# Designing a minibinder against the DjlA N-terminal domain

The surface this binder covers is mainly one face of the target's first helix, a strip of hydrophobic side chains bordered by polar and charged ones. Next to it, the end of a later helix and the loop that follows offer a glutamate and exposed backbone groups. The target is a co-chaperone DjlA N-terminal domain-containing protein from Gammaproteobacteria, and the binder has 77 residues and three helices.

Target sequence: MNIIAVFQGKAASLLAESEQSASEKLIELATFFYKIDNRVALAEQKYMDELLQTIEWKSTVSVESFQRNCIGKINSVLDGSDEEASAYLSQLMQELSELGAAEKAKTLAKEISDADGEIADDEVRYLDLIKSFK

Starting binder: QGPSIDDFEDEFEEYLLEHPDEVDFDEFRRFFLDLIREAEERGNHRAVRIFQRLFKKFLRIRRRALRRKRKKRKAAQ

In silico complex, binder last:
Amino acid sequence: MNIIAVFQGKAASLLAESEQSASEKLIELATFFYKIDNRVALAEQKYMDELLQTIEWKSTVSVESFQRNCIGKINSVLDGSDEEASAYLSQLMQELSELGAAEKAKTLAKEISDADGEIADDEVRYLDLIKSFK
Amino acid sequence: QGPSIDDFEDEFEEYLLEHPDEVDFDEFRRFFLDLIREAEERGNHRAVRIFQRLFKKFLRIRRRALRRKRKKRKAAQ
Repeated sequence: MNIIAVFQGKAASLLAESEQSASEKLIELATFFYKIDNRVALAEQKYMDELLQTIEWKSTVSVESFQRNCIGKINSVLDGSDEEASAYLSQLMQELSELGAAEKAKTLAKEISDADGEIADDEVRYLDLIKSFK
Repeated sequence: QGPSIDDFEDEFEEYLLEHPDEVDFDEFRRFFLDLIREAEERGNHRAVRIFQRLFKKFLRIRRRALRRKRKKRKAAQ
């Protein structure tokens, strides 16, 4: 019956869910770049390992299962126009920014950009969109 | 625990309207300011906006409750 303690618990849960949501969106962002370039498996592992060290994953759904659940949406975006892909990434960055994770997303984009491997011209444009997000 | 932000806001407002004298104003003021500060430190702009909105509702509900209490005291004199 302590009402402040009740609302403290609810606020803590809400903030924890916001952190999990941000972690999910960071994984979604990384998965987008993995799907564009299927040939960068070693580089993908490096930036995924670094991302996983910076997040706390608290869902009962594994990261791998979450990634698989994102693949349908990401394939649909990649089959569309550049404008659709840019709008998708801009929306994802807006959501990440509202959750306090825009700097983590920019760091991820830098790590993908610095990864050893061939980066396609459209990947460079998308990575620059993320790195320049305000 | 209800994870929805809308549920949190609705439960809080309903409780304050029904139990205006059960909440220490200074204690709840510190509670809200600490929540807003924590959300700002996390960079969680959505949580900041929501907690600020709830704080304004709390102040409004508290003033309404004080007016009712003064009215009852005058009627009892």

Initially, binder helices 1 and 2 lie along target Ile3, Ile4, Phe7, Ala11 and Leu15. The loop after helix 2 and the start of helix 3 reach target Ser18, Glu98 and Gly100.

All structures and effects here come from comparing computed models, not from measurement. Each trial makes replacements in the parent sequence, the best design so far, and is judged against it.

## 1. Positions 27 and 45

Tryptophan in place of Glu27, with asparagine in place of His45, is predicted to be damaging. In the parent sequence, Glu27 on helix 2 rests against target Ile4, while His45 on helix 3 touches target Glu98 and shares a backbone hydrogen bond with it. The variant cannot be placed reliably on the target, so the cause is unclear, and neither replacement is kept.

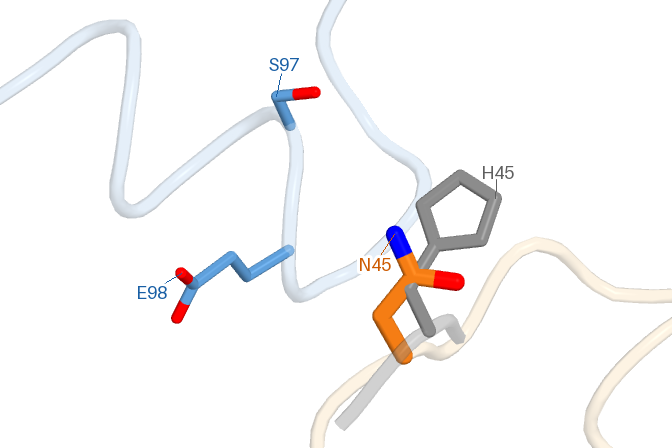
Asparagine in place of His45 near target Ser97 and Glu98, with the old side chain gray, the new one orange and target residues blue. Here and below, any dashes link polar atoms that lie close in one sampled model; the description keeps to bonds found in a majority of the models.

## 2. Positions 42 and 47

Tyrosine in place of Arg42 and isoleucine in place of Ala47 are together predicted to be damaging, and are dropped. Arg42, on helix 2, lies against target Leu15 and forms a salt bridge with target Glu19; Ala47, on helix 3, only grazes that leucine. Tyrosine cannot supply the positive charge, but the variant's placement is too uncertain to show whether that matters.

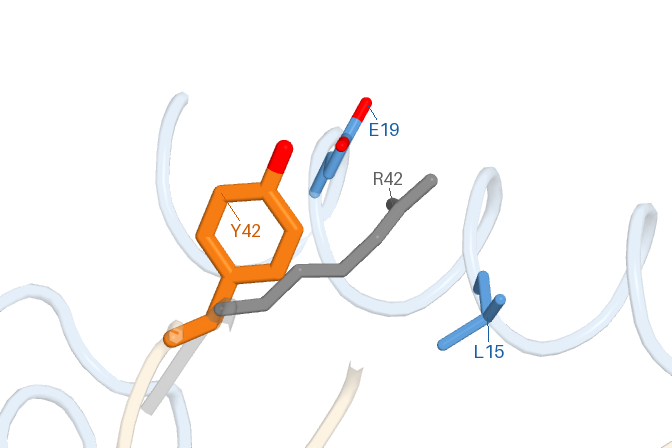
Tyrosine in place of Arg42, beside target Leu15 and Glu19.

## 3. Positions 38, 46 and 47

Tyrosine in place of Glu38, lysine in place of Arg46 and isoleucine in place of Ala47 are predicted to be tolerated, with no clear gain, so the parent sequence stands. Tyr38 keeps the contact with target Leu15, and Lys46 the backbone hydrogen bond to target Glu98. The larger Ile47 reaches target Leu14, Leu15 and Ser18, while binder Arg42 loses its packing and salt bridge. These changes may cancel.

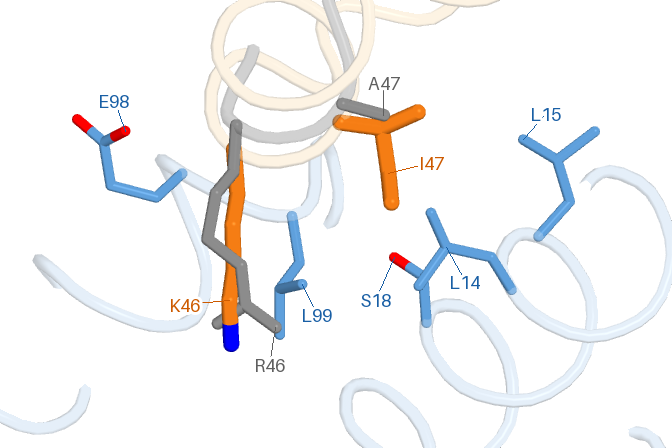
Lysine in place of Arg46 and isoleucine in place of Ala47, with target Leu14, Leu15, Ser18, Glu98 and Leu99.

## 4. Positions 27, 43 and 44

This trial puts tyrosine in place of Glu27, glutamate in place of Gly43 and glutamine in place of Asn44. The set is predicted to be damaging and is discarded. Glu27 normally touches target Ile4; in the binder's loop, Gly43 hydrogen-bonds backbone to backbone with target Gly100, and Asn44 bonds to target Ser18. Longer side chains may fit this turn poorly, though no dependable model of the variant shows it.

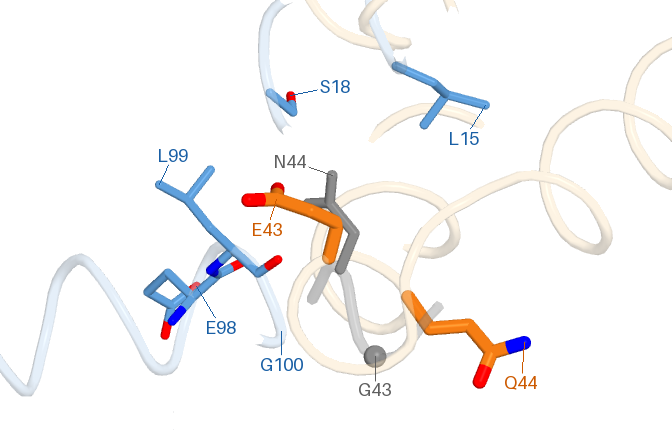
Glutamine in place of Asn44 and glutamate in place of Gly43, overlaid on the parent's pose near target Ser18 and Gly100.

## 5. Positions 42 and 44

Combining tyrosine in place of Arg42 with glutamine in place of Asn44 is predicted to be damaging, and the parent sequence stays. The original residues meet target Leu15, Ser18 and Glu19; where the new ones sit is uncertain. Both replacements appeared in earlier unfavorable sets, but neither has been tested alone.

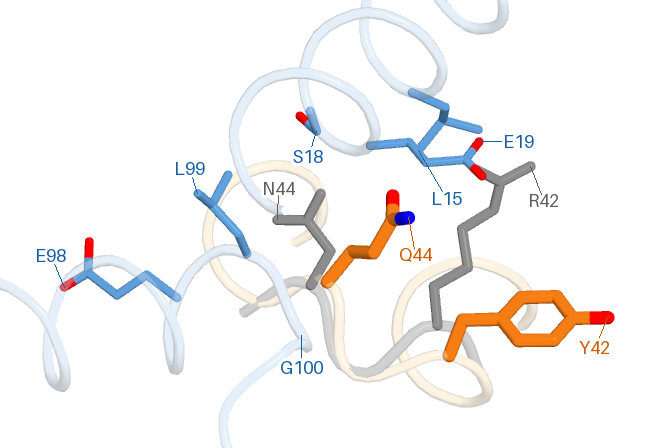
Glutamine in place of Asn44 and tyrosine in place of Arg42, near target Leu15, Ser18 and Glu19.

## 6. Positions 8, 32 and 46

Tryptophan in place of Phe8, isoleucine in place of Phe32 and valine in place of Arg46 are predicted to be advantageous, and all enter the parent sequence. On helix 1, Trp8 presents a broader ring to the same target residues, Phe7 and Lys10. Val46 retains the backbone hydrogen bond to target Glu98 and adds packing against that residue and target Leu99. Position 32 has no consistent target contact before or after, while binder Pro3 gains target Leu14 and Ser18. Better nonpolar coverage is a plausible explanation, though no single replacement can take the credit.

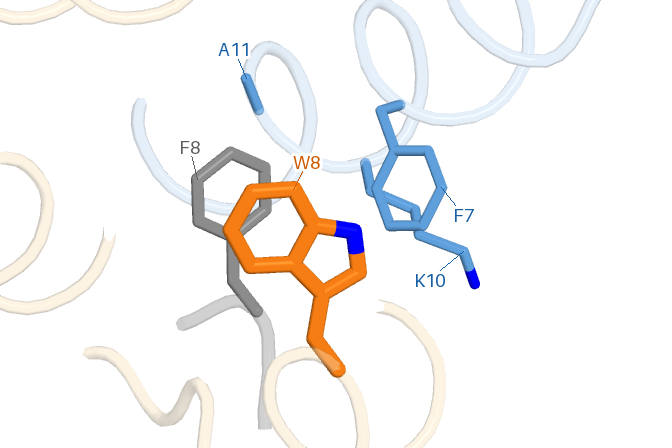
Tryptophan in place of Phe8, with target Phe7, Lys10 and Ala11.

## 7. Positions 3, 43 and 44

Phenylalanine in place of Pro3, histidine in place of Gly43 and isoleucine in place of Asn44 are predicted to be severely damaging, and none is kept. All are loop positions: Pro3 touches target Leu14 and Ser18, Gly43 bonds to target Gly100, and Asn44 meets target Ser18 and Leu99. Isoleucine's side chain cannot hydrogen-bond, and histidine lacks glycine's backbone freedom. Either could matter, but no trustworthy arrangement emerges for the variant.

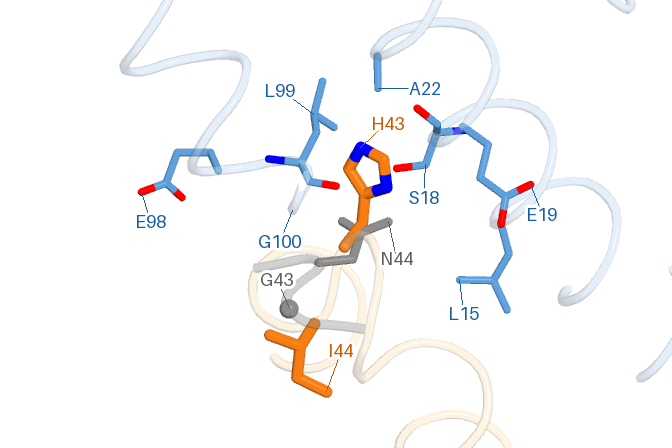
Isoleucine in place of Asn44 and histidine in place of Gly43, overlaid on the parent's pose near target Ser18, Leu99 and Gly100.

## 8. Positions 44 and 61

With aspartate in place of Asn44 and valine in place of Ile61, the change is predicted to be advantageous, and both are carried forward. Asp44 preserves the hydrogen bond to target Ser18 but gives up packing against target Leu99. Aspartate is about the size of asparagine, and its carboxylate is a good acceptor for a serine hydroxyl, which may suit this site. Position 61, on helix 3, remains off the interface. Elsewhere, binder Glu38 gains contact with target Leu15, and binder Phe28 loses target Phe7. These contacts do not clearly explain the improvement.

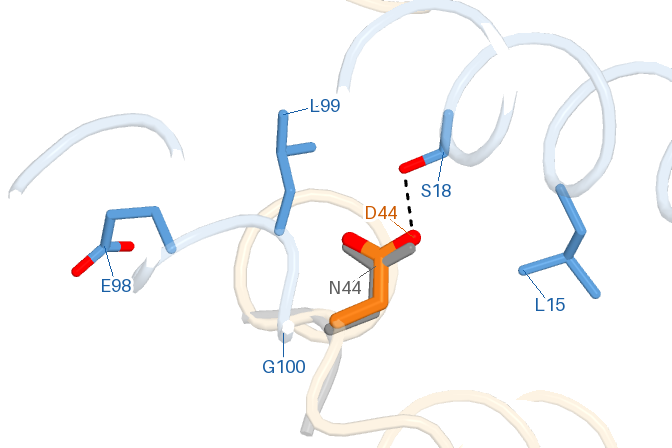
Aspartate in place of Asn44, near target Leu15, Ser18 and Leu99.

## 9. Positions 35 and 45

Phenylalanine in place of Leu35 and arginine in place of His45 are predicted to be tolerated, leaving the design about level, and are not adopted. Leu35, on helix 2, touches target Ala11; phenylalanine also reaches target Gln8, Ala12 and Leu15. Arg45 adds hydrogen bonding to target Ser97 and a salt bridge with target Glu98, and binder Asp44 picks up target Leu99. However, binder Glu11 loses its salt bridge to target Lys10, and binder Phe31 leaves target Ile4. Local gains need not improve the whole interface.

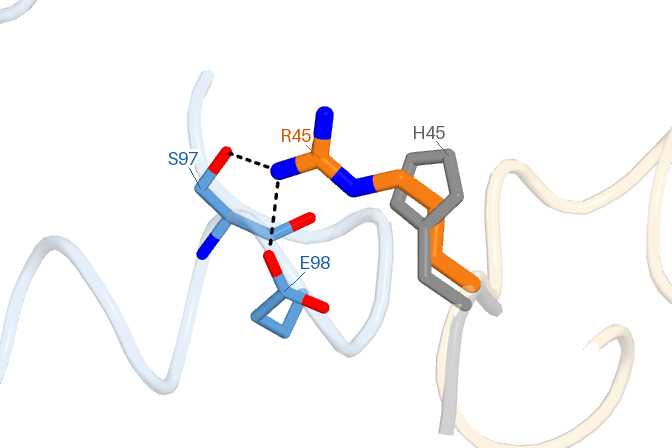
Arginine in place of His45, beside target Ser97 and Glu98.

## 10. Positions 27 and 28

Leucine in place of Glu27, paired with tyrosine in place of Phe28, is predicted to be strongly damaging, so the parent sequence is retained. Both original residues sit on helix 2 against target Ile4. The pair removes a charge and brings a hydroxyl toward a nonpolar patch, but without a reliable placement the cause stays open.

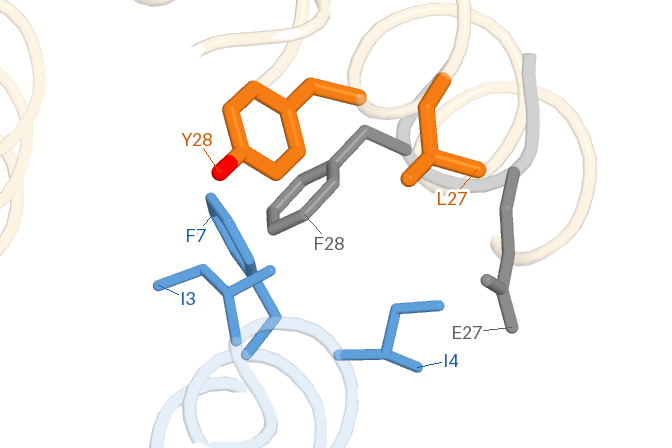
Tyrosine in place of Phe28 and leucine in place of Glu27, with target Ile3, Ile4 and Phe7.

## 11. Positions 2, 31 and 45

Glutamate in place of Gly2, valine in place of Phe31 and arginine in place of His45 are predicted to be advantageous, giving a new parent sequence. Val31, on helix 2, touches target Ile4, Phe7 and Gln8 just as phenylalanine did. Around it, binder Phe28 and Ile32 now reach target Phe7, and binder Val23 reaches target Ile3, so the smaller side chain may let its neighbors settle closer.

Arg45 keeps the contacts with target Glu98 and adds a hydrogen bond to target Ser97. Glu2 merely brushes target Glu17, and binder Glu11 loses its salt bridge to target Lys10. The individual contributions cannot be separated.

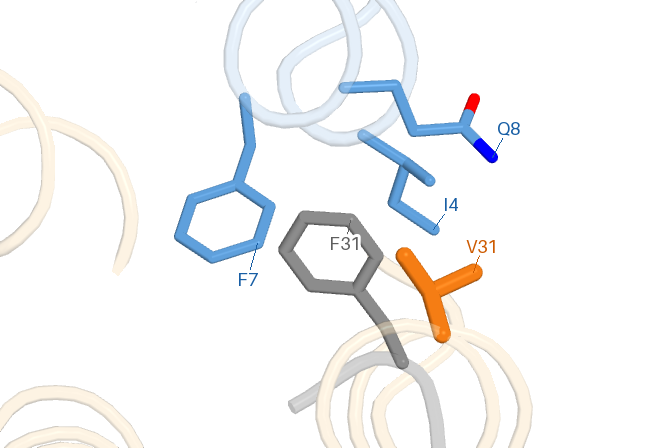
Valine in place of Phe31, with target Ile4, Phe7 and Gln8.

## 12. Positions 35, 43 and 49

Here the binder takes valine in place of Leu35, proline in place of Gly43 and tyrosine in place of Arg49. This is predicted to be severely damaging and is not kept. Val35 still meets target Phe7 and Ala11, and Pro43 still bonds to the backbone of target Gly100. On helix 3, however, Tyr49 forfeits arginine's salt bridge to target Glu98 and finds no stable partner. Binder Tyr15 and Val23 also lose target Ile3. These losses may outweigh new contacts made by binder Trp8 and Arg42.

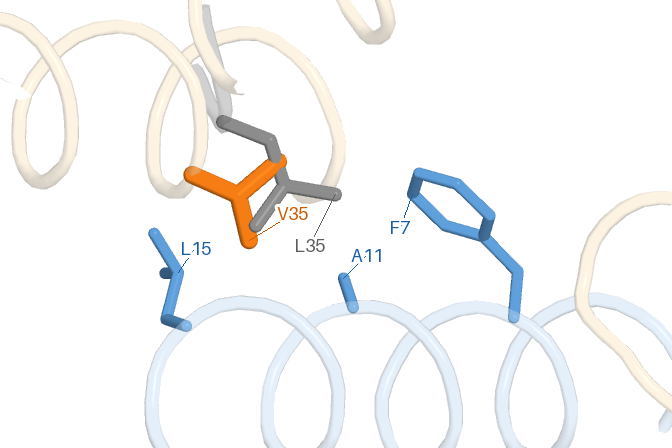
Valine in place of Leu35, with target Phe7, Ala11 and Leu15.

## 13. Positions 27, 28 and 43

Aspartate in place of Glu27, isoleucine in place of Phe28 and glutamine in place of Gly43 are predicted to be highly damaging, and are discarded. The shorter Asp27 scarcely reaches target Ile4, and Ile28 keeps that residue but loses target Phe7. Gln43 preserves the backbone bond to target Gly100. Thinner packing along helix 2 may be responsible, as may loop strain that contacts would not reveal.

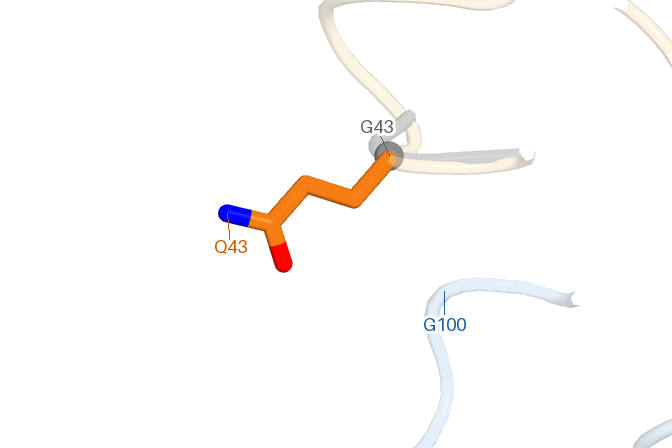
Glutamine in place of Gly43, beside target Gly100.

## 14. Positions 8, 28 and 51

Putting tyrosine in place of Trp8, methionine in place of Phe28 and arginine in place of Phe51 is predicted to be severely damaging; the parent sequence stands. The original rings span the hydrophobic strip, with Trp8 and Phe28 against target Phe7 and Phe51, on helix 3, over target Ala11, Leu14 and Leu15. Burying arginine's charge there would probably be costly, although the variant yields no credible complex to inspect.

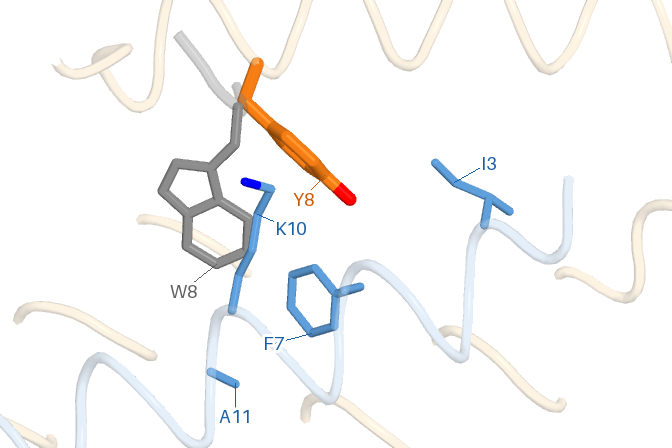
Tyrosine in place of Trp8, overlaid on the parent's pose near target Ile3, Phe7, Lys10 and Ala11.

## 15. Positions 8, 31 and 35

Glutamine in place of Trp8, threonine in place of Val31 and tyrosine in place of Leu35 are predicted to be strongly damaging, and none is retained. Gln8 loses target Phe7, and Thr31 holds only target Ile4. Tyr35 hydrogen-bonds to target Gln8 but leaves target Ala11. The binder shifts, gaining some contacts while breaking the bond between its Gly43 and target Gly100. These more polar side chains appear poorly matched to the nonpolar strip.

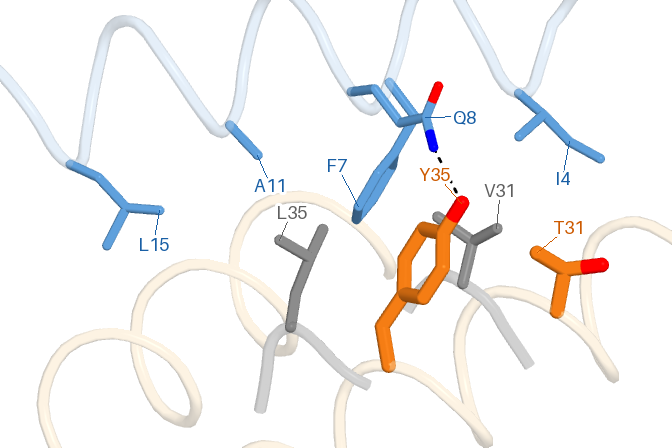
Tyrosine in place of Leu35 and threonine in place of Val31, with target Ile4, Phe7, Gln8, Ala11 and Leu15.

## 16. Positions 28 and 49

Tyrosine in place of Phe28, with glutamine in place of Arg49, is predicted to be highly damaging and is dropped. Tyr28 maintains packing against target Ile4 and Phe7, whereas neutral Gln49 loses the salt bridge to target Glu98. That loss echoes trial 12, but Tyr28 also featured in trial 10, so either replacement could be responsible.

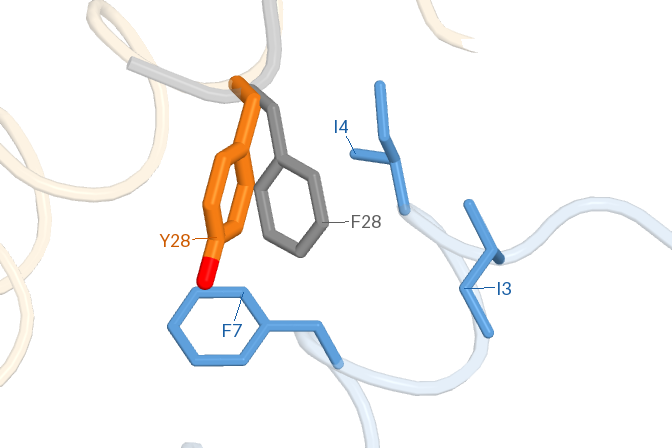
Tyrosine in place of Phe28, with target Ile3, Ile4 and Phe7.

## 17. Positions 12 and 14

Leucine in place of Phe12 and arginine in place of Glu14 are predicted to be tolerated, with essentially no change, so the parent sequence stays. Neither of these helix 1 positions has a consistent target contact beforehand. Leu12 gains one with target Ile3 and Arg14 gains none, suggesting that both are peripheral.

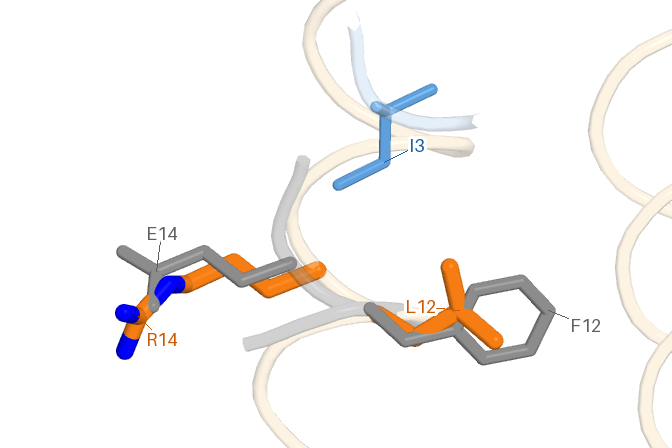
Leucine in place of Phe12 and arginine in place of Glu14, with target Ile3.

## The resulting design and what the target favors

The best design comes from trial 11 and is predicted to be far better than the start. It carries Glu2, Trp8, Val31, Ile32, Asp44, Arg45, Val46 and Val61.

Final binder: QEPSIDDWEDEFEEYLLEHPDEVDFDEFRRVILDLIREAEERGDRVAVRIFQRLFKKFLRVRRRALRRKRKKRKAAQ

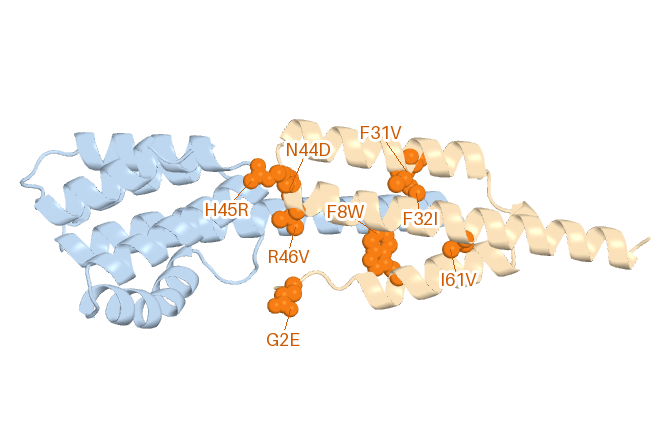
The final complex, with the target pale blue, the binder pale orange and side chains that differ from the start as orange spheres.

Because replacements always came in groups, preferences at single positions are inferences. Along the target's first helix, the predictions favor continuous nonpolar coverage: aromatic rings at binder positions 8, 28 and 51, with aliphatic Val31, Ile32 and Leu35 between them. Together these surround target Phe7 and cover target Ile4, Ala11, Leu14 and Leu15. Binder Glu27 is favored beside target Ile4, since every set that replaces it fares worse.

At the other end of the site, the predictions favor glycine at binder position 43 against target Gly100, and a short hydrogen-bond acceptor, Asp44, for target Ser18. Helix 3 then supplies the long, polar Arg45 for target Ser97, the compact Val46 for target Glu98 and Leu99, and the positive Arg49 for a salt bridge with that glutamate. Salt bridges to target Lys10 and Glu19 appear dispensable.

The predictions disfavor sets that put polar or charged groups at the binder's central hydrophobic positions, add bulk at positions 43 and 44, or remove the charge at position 49.